Substitutions in a nanobody directed at a YwbE family protein

A small, highly charged protein poses a particular problem of recognition. Its polar groups are well served by water, and a binder must compensate for those it buries with hydrogen bonds, ion pairs or close packing. The target here, a YwbE family protein, is rich in lysine and arginine, whose long, flexible side chains carry a positive charge at the end of a hydrocarbon stem.

Target sequence: MRKKPEFHDRVQKVAERDGRQRSGICPGAKVKIVRKQDQATGRTTEGRVKEVLTRSTYHPHGIKVRLEDGTIGRVKDVC

The binder is a nanobody, a single antibody domain whose framework supports three variable loops, CDR1, CDR2 and CDR3.

Starting sequence: QVQLQESGGGLVQPGGSLRLSCAASGFTFSSNNMYWVRQAPEKGLEWVSTITSSGSTTYYKDSVKGRFTVSRDNAKNTLYLQMNSLKPEDAAQYYCATIIRIDGDLYFYRGQGTQVTVSS

Backbone model:
């Protein structure tokens, strides 16, 4: 088990990987998203982020992204 | 101890070129995506480019596509950014960065940066 880093100005803990913090989501990241049509079931679609669509640093329902295959949804998990 | 050391910045004229390097240690470089981010005075960090751990896929901010090329050499634990056709708006402190998961938490690491200045 790796030691957790001490906080330094060049190291920052990103918020939980639940997809609500934009800072943890960059193009190229592997994520699981929930598409709008899947919100009732919670079914996820996995892919790599092509573009981050949410401009704010936080969204309570997940940061909205477009995947490489064109699929759009809100991040539920950052892999 | 994760360490990232950027180099290769400098002063260039508009239209000029620079090649940035980033030496990495203290983590398994070949298992991590790498990023270039930049920061101009009194602005937040801006994502510039991503390269996947194997180097097979690259991503660019729209304003740098066709001008910047990210690459990596996993045998040398080194990340590169070739910057061509530089514009005044590209002037910034450039950082290489990675995101590492430790016990379920994500940590953003960056180096001290290297300054790129573009002036006529």
């Amino acid at each position: 088990m790796r030691k957790k880093p001490e906080f330094h100005d060049r190291v920052q803990k990103v918020a939980e990987r639940d997809g609500r913090q934009r800072s943890g989501i960059c193009p190229g990241a592997k994520v699981k998203i929930v598409r709008k049509q899947d919100q009732a079931t919670g079914r996820t679609t996995e892919g790599r982020v092509k573009e981050v669509l949410t401009r704010s640093t936080y969204h309570p329902h997940g940061i909205k992204v477009r995947l490489e295959d064109g699929t759009i949804g809100r991040v539920k998990d950052v892999c | 101890q994760v360490q990232l050391q950027e180099s290769g910045g400098g002063l260039v004229q508009p239209g000029g070129s620079l090649r940035l390097s980033c030496a990495a240690s203290g983590f398994t470089f070949s298992s991590n995506n790498m990023y270039w981010v930049r920061q101009a005075p009194e602005k937040g960090l801006e994502w510039v480019s991503t390269i996947t751990s194997s180097g097979s896929t690259t991503y660019y901010k729209d304003s740098v596509k066709g001008r910047f090329t990210v690459s990596r050499d996993n045998a040398k634990n080194t990340l590169y950014l070739q910057m061509n056709s530089l514009k005044p708006e590209d002037a910034a402190q450039y950082y290489c960065a990675t995101i590492i998961r430790i016990d379920g938490d994500l940590y953003f690491y960056r180096g001290q940066g290297t300054q790129v200045t573009v002036s006529s």

Residues are numbered sequentially along each chain, not by an antibody convention. All structures and effects on binding described here are predicted by computation, and none is measured. Each variant is made from, and compared with, the working design, meaning the best one so far.

1. Leu106Arg, in the binder's CDR3, leaves the ranking about where it was. A branched hydrocarbon gives way to a long cation, but neither design can be placed reliably on the target, so no contacts explain this indifference. The starting sequence remains the working design.

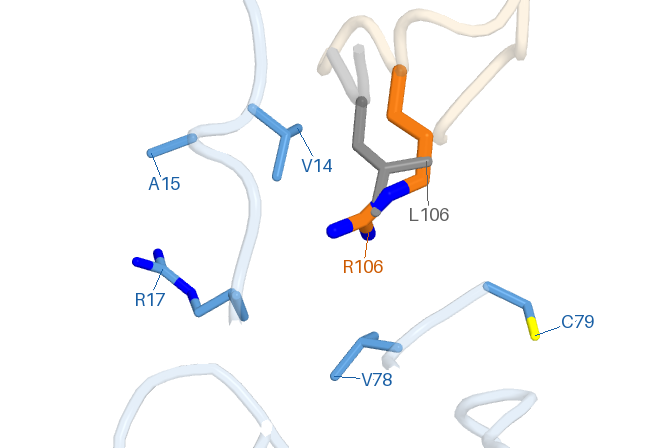
Leu106Arg, with the old side chain in gray, the new one in orange, and target residues including Val14, Ala15 and Arg17 in blue. In every panel, a dashed line is a polar contact in that particular model; the discussion ignores those that don't recur across predictions.

2. With Tyr59Lys in CDR2 and Leu106Phe in CDR3, the variant ranks worse. One loop exchanges an aromatic ring for a positive charge while the other gains a ring. The binding geometry is still uncertain, and neither substitution can be singled out. Both are dropped.

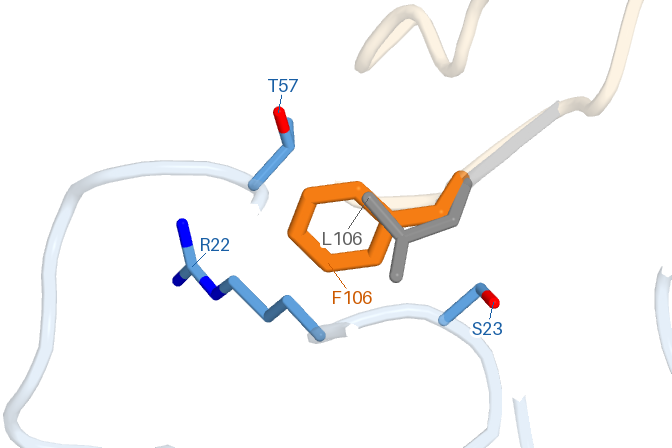
Leu106Phe near target Arg22, Ser23 and Thr57, with the two binders superposed.

3. Arg101Phe and Leu106Ile, both in CDR3, together lower the predicted affinity. The first replaces a charge with a nonpolar ring, and the second moves a branch closer to the backbone. Without a dependable model of either complex, the cause stays open. The working design is unchanged.

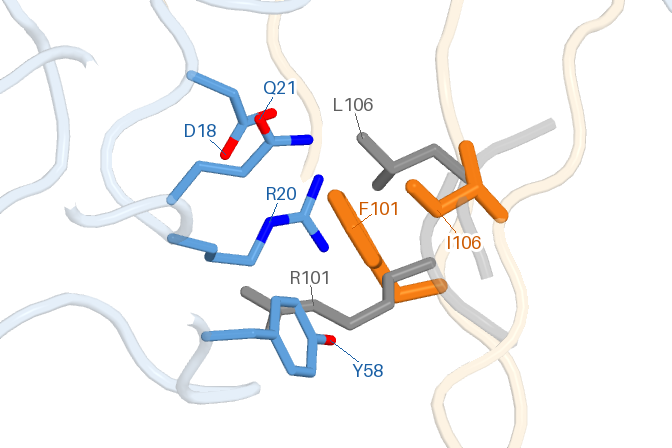
Arg101Phe and Leu106Ile near target Asp18, Arg20, Gln21 and Tyr58, with the two binders superposed.

4. Tyr59Glu combined with Tyr107Arg ranks worse. Tyrosines in CDR2 and CDR3 both become charged residues, which are generally costlier to bury, but there is no settled interface against which to check that explanation. The binder keeps both tyrosines.

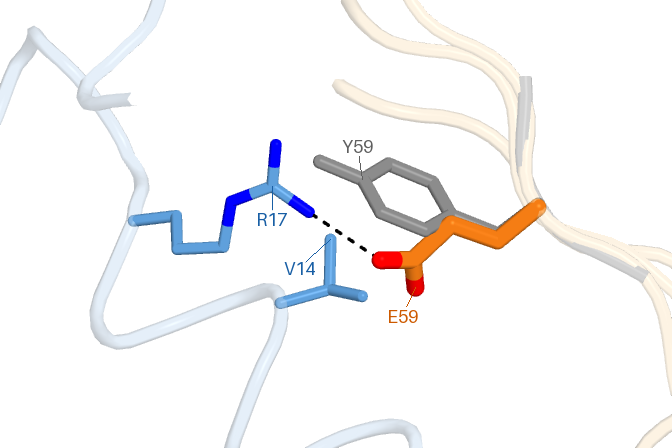
Tyr59Glu near target Val14 and Arg17, with the two binders superposed.

5. Ile99Val and Phe108Arg make little difference to the predicted affinity. CDR3 loses a methylene group at one position and trades a ring for a cation at the other, and its placement on the target remains unresolved. Neither substitution is carried forward.

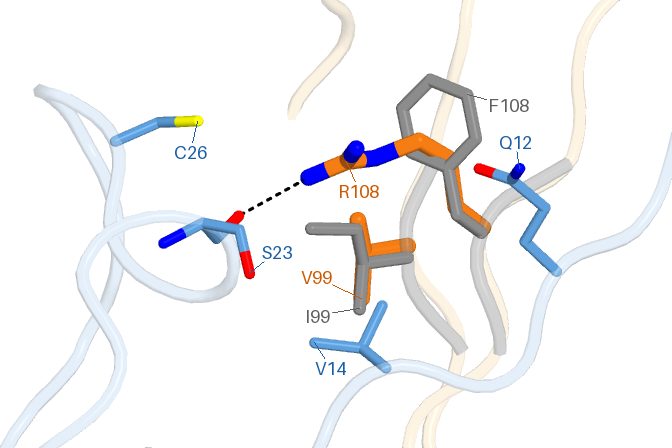
Phe108Arg and Ile99Val, shown with target Gln12, Val14, Ser23 and Cys26.

6. When Thr52Leu in CDR2 joins Asp105Ala in CDR3, predicted affinity rises. A well-defined complex now emerges, in which binder Leu52 lies against target Gly28 and Arg48, and binder Ala105 against target Lys13, all in strands of the target. Both substitutions reduce polarity and may make these surfaces easier to bury, though their contributions cannot be separated here. This variant becomes the working design.

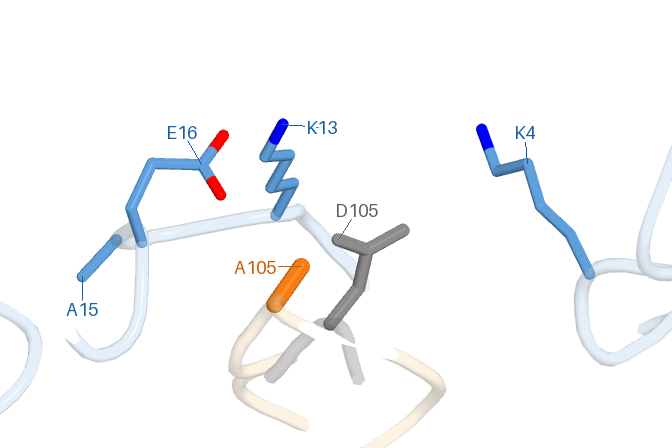
Asp105Ala, shown with target Lys4, Lys13, Ala15 and Glu16.

7. Ile102Val with the reversion Ala105Asp ranks worse. In the working design these CDR3 positions touch target Pro5 and Lys13, respectively, whereas the variant has no clear orientation. An aspartate might seem a natural partner for lysine, but the cost of stripping water from it may outweigh the attraction. The shorter valine could also be responsible. Ile102 and Ala105 stay.

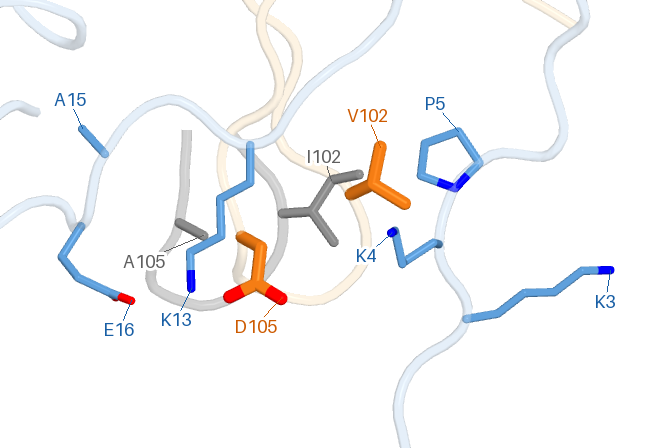
Ala105Asp and Ile102Val near target Pro5, Lys13 and Glu16, with the two binders superposed.

8. Tyr59Ser and Arg101Gln bring a large fall in predicted affinity. Binder Tyr59 ordinarily rests on target Pro27, Gly28 and Glu68 and forms a hydrogen bond to that glutamate, while binder Arg101 leans against target Arg17 despite their like charges. Any relief of repulsion appears insufficient to offset what is lost, and the complex is no longer well defined. The pair is set aside.

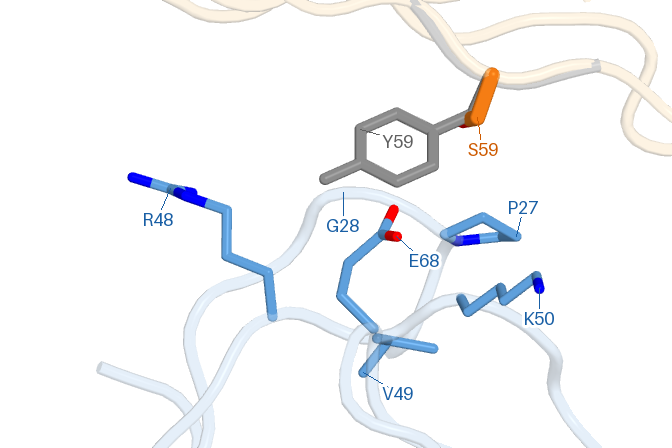
Tyr59Ser near target Pro27, Gly28 and Glu68, with the two binders superposed.

9. Tyr59Ala alone ranks far worse. A methyl group can neither cover target Pro27 and Gly28 as the ring does nor donate a hydrogen bond to Glu68, and the binder loses its reliable placement. Because nothing else changes, the result points to this CDR2 tyrosine as an anchor, and it is retained.

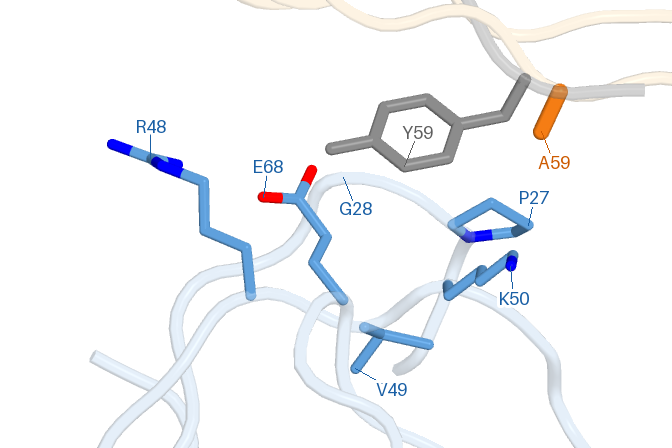
Tyr59Ala, shown with target Pro27, Gly28, Arg48 and Glu68.

10. With Arg101Gly and Tyr107Asn, predicted affinity falls sharply. The original CDR3 side chains lie against target Arg17 and Lys13, respectively, and the variant yields no trustworthy arrangement. Smaller residues offer less surface to those long side chains, and glycine may also loosen the loop. Either substitution could account for the loss, and neither is kept.

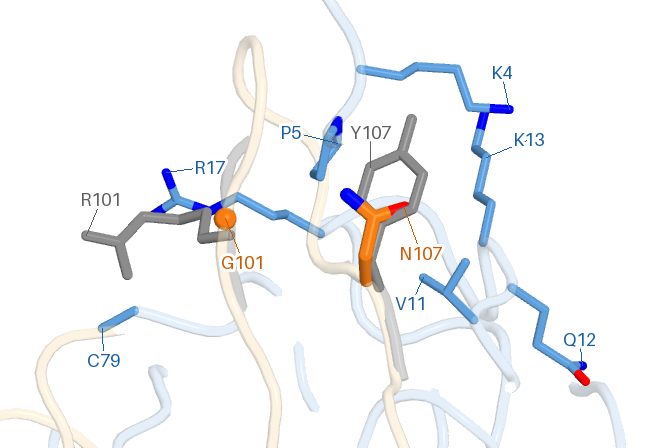
Tyr107Asn and Arg101Gly near target Val11, Lys13, Arg17 and Cys79, with the two binders superposed.

11. Ser53Asp in CDR2, together with Phe108Met in CDR3, ranks far better. The contacts do not explain so large a gain. Binder position 53 has no persistent partner before or after, and Met108, like the phenylalanine, touches target Val14 and shares a backbone hydrogen bond with Gln12. Binder Leu106 even loses its packing against target Ala15. An added negative charge may suit this basic target, or flexible methionine may fit the strand more comfortably. Both substitutions enter the working design.

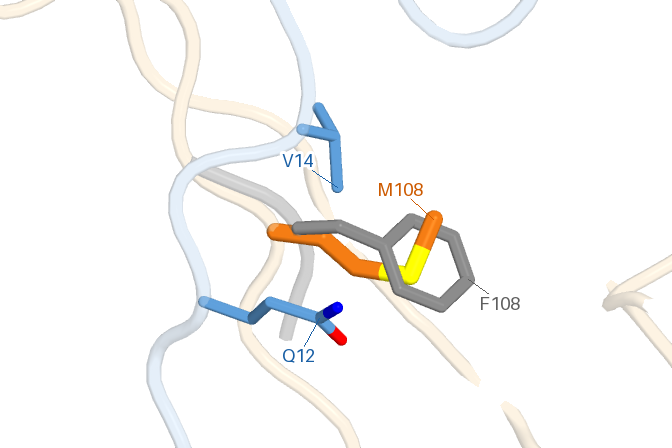
Phe108Met, shown with target Gln12 and Val14.

12. Tyr59Ser, now made on its own, causes a steep drop in predicted affinity. The tyrosine's fit against target Pro27, Gly28 and Glu68 gives way to an uncertain binding geometry. Serine has a hydroxyl too, but the result suggests that this is of little use without the ring's reach and packing surface. The working design stands.

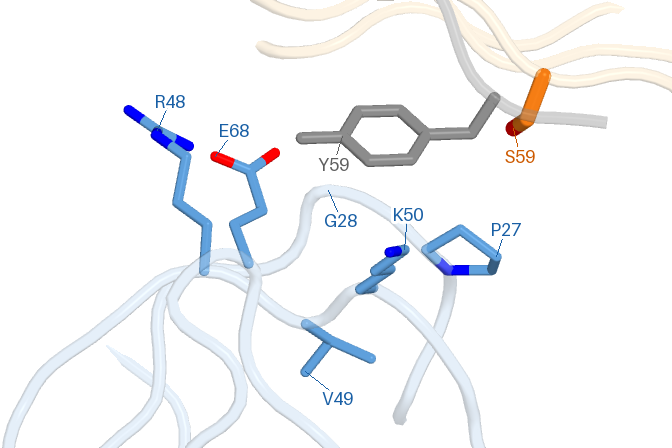
Tyr59Ser, shown with target Pro27, Gly28, Lys50 and Glu68.

13. The CDR3 substitutions Ile100Leu and Met108Leu give a variant that ranks worse. Binder position 100 makes no lasting contact in either form. Leu108 preserves the backbone hydrogen bond to target Gln12 but loses the packing against Val14 that both methionine and phenylalanine provide. Leucine's shorter reach is a plausible cause, although an effect of Leu100 on loop shape cannot be excluded. Both are discarded.

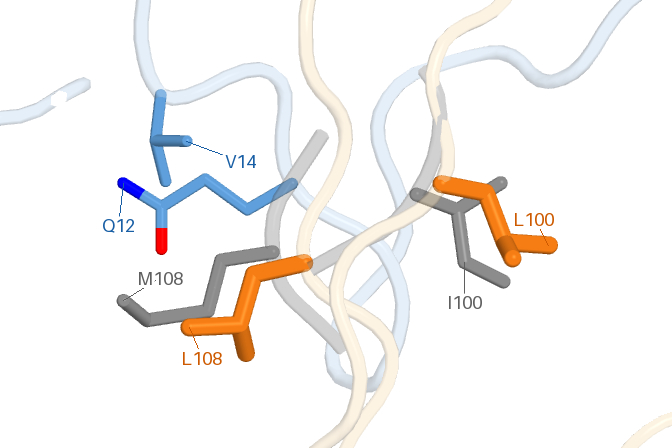
Met108Leu and Ile100Leu, shown with target Gln12 and Val14.

14. Tyr59Val paired with Tyr107Leu ranks far worse. The complex stays well defined, so the losses can be traced. Binder Val59 still touches target Pro27 but gives up Gly28 and Glu68, including the hydrogen bond. Binder Leu107 keeps target Val11 and Lys13 but no longer meets Gln12. Hydrophobic character alone seems unable to replace a broad tyrosine ring at one or both positions, and both tyrosines remain.

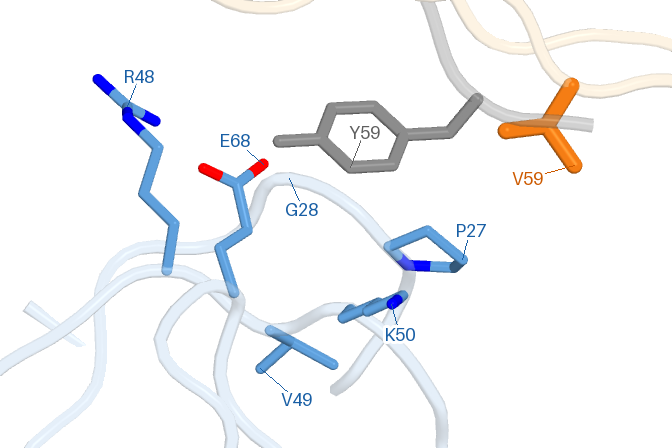
Tyr59Val, shown with target Pro27, Gly28, Val49 and Glu68.

15. After Ser54Asp, predicted affinity is essentially unchanged. Neither serine nor aspartate at this CDR2 position engages the target consistently, which suggests that extra negative charge is not enough by itself, even against a basic protein. The substitution is not adopted.

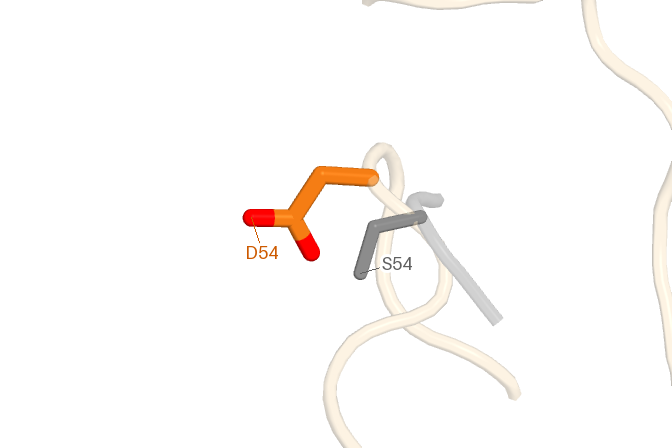
Ser54Asp, with no target residue near enough to be drawn.

16. Leu52Thr, which restores the starting residue in CDR2, ranks better. Threonine stays against target Arg48 but gives up leucine's contact with Gly28, and its neighbors gain partners. Binder Asn33 now forms hydrogen bonds to the target's Gly28 backbone and to Arg48, and binder Asp53 forms a salt bridge with the same arginine. The smaller side chain probably makes room for this polar network. The result also hints that Asp105Ala drove the gain in variant 6, although the surrounding sequence has since changed. Thr52 is carried forward.

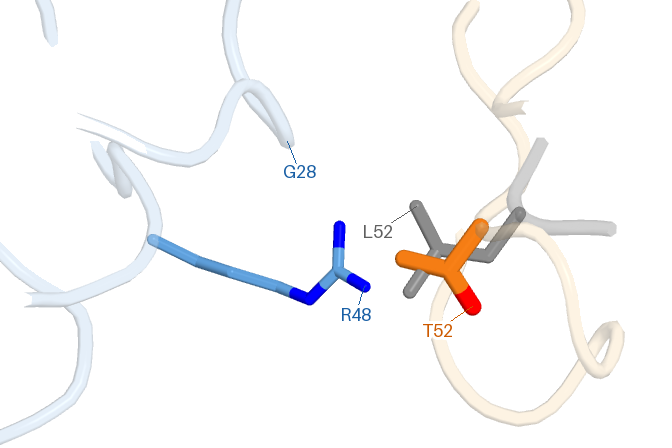
Leu52Thr, shown with target Gly28 and Arg48.

Variant 16 is the best design overall. It ranks far better than the starting nanobody, from which it differs by Ser53Asp, Asp105Ala and Phe108Met, and its interface is predicted with confidence.

Final sequence: QVQLQESGGGLVQPGGSLRLSCAASGFTFSSNNMYWVRQAPEKGLEWVSTITDSGSTTYYKDSVKGRFTVSRDNAKNTLYLQMNSLKPEDAAQYYCATIIRIDGALYMYRGQGTQVTVSS

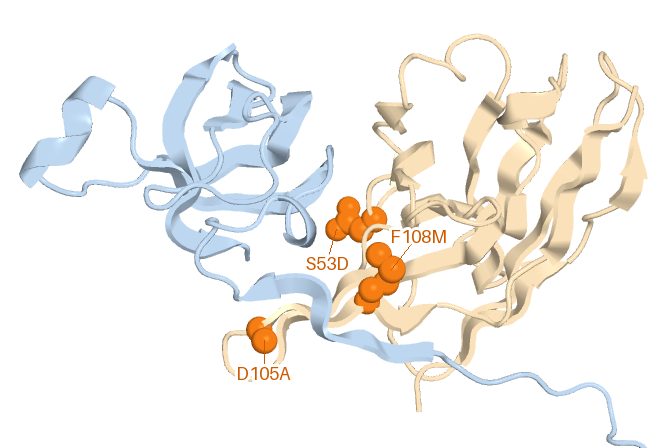
The whole final complex, with the target in pale blue, the binder in pale orange and the side chains that differ from the start as orange spheres.

The predictions favor a binder that engages both the surface around target Pro27 and the strand running from target Arg10 to Glu16. At the first, the clearest preference is for tyrosine at binder position 59, which covers target Pro27 and Gly28 and forms a hydrogen bond to Glu68. Binder Tyr35, Trp47 and Thr50 extend the packing over target Cys26 and Pro27, though they are never varied. Nearby, target Arg48 is best served among these designs by a compact threonine at binder position 52, accompanied by Asp53 and Asn33.

Along the strand, much of the modelled recognition is between backbones. Binder Arg110 pairs with target Arg10, Met108 with target Gln12, Leu106 with target Val14 and Ala15, and Gly104 with target Arg17 just beyond the strand. The favored binder side chains here are a small, neutral alanine at 105, a tyrosine at 107 lying over target Val11 and Lys13, and a methionine at 108 that reaches target Val14. These preferences are less certain, because each rests on paired substitutions.

Above all, the predictions argue against shrinking binder Tyr59. They also disfavor leucine at 52 beside Asp53 and, more tentatively, aspartate at 105, leucine at 108 and replacement of Tyr107. Charge alone is a poor guide: every variant lacking binder Arg101 ranks worse despite that residue's closeness to target Arg17, although each carries a second substitution, and an unpartnered aspartate at 54 brings no evident gain. The side chains favored are those that fit the local surface and leave their neighbors room to bond.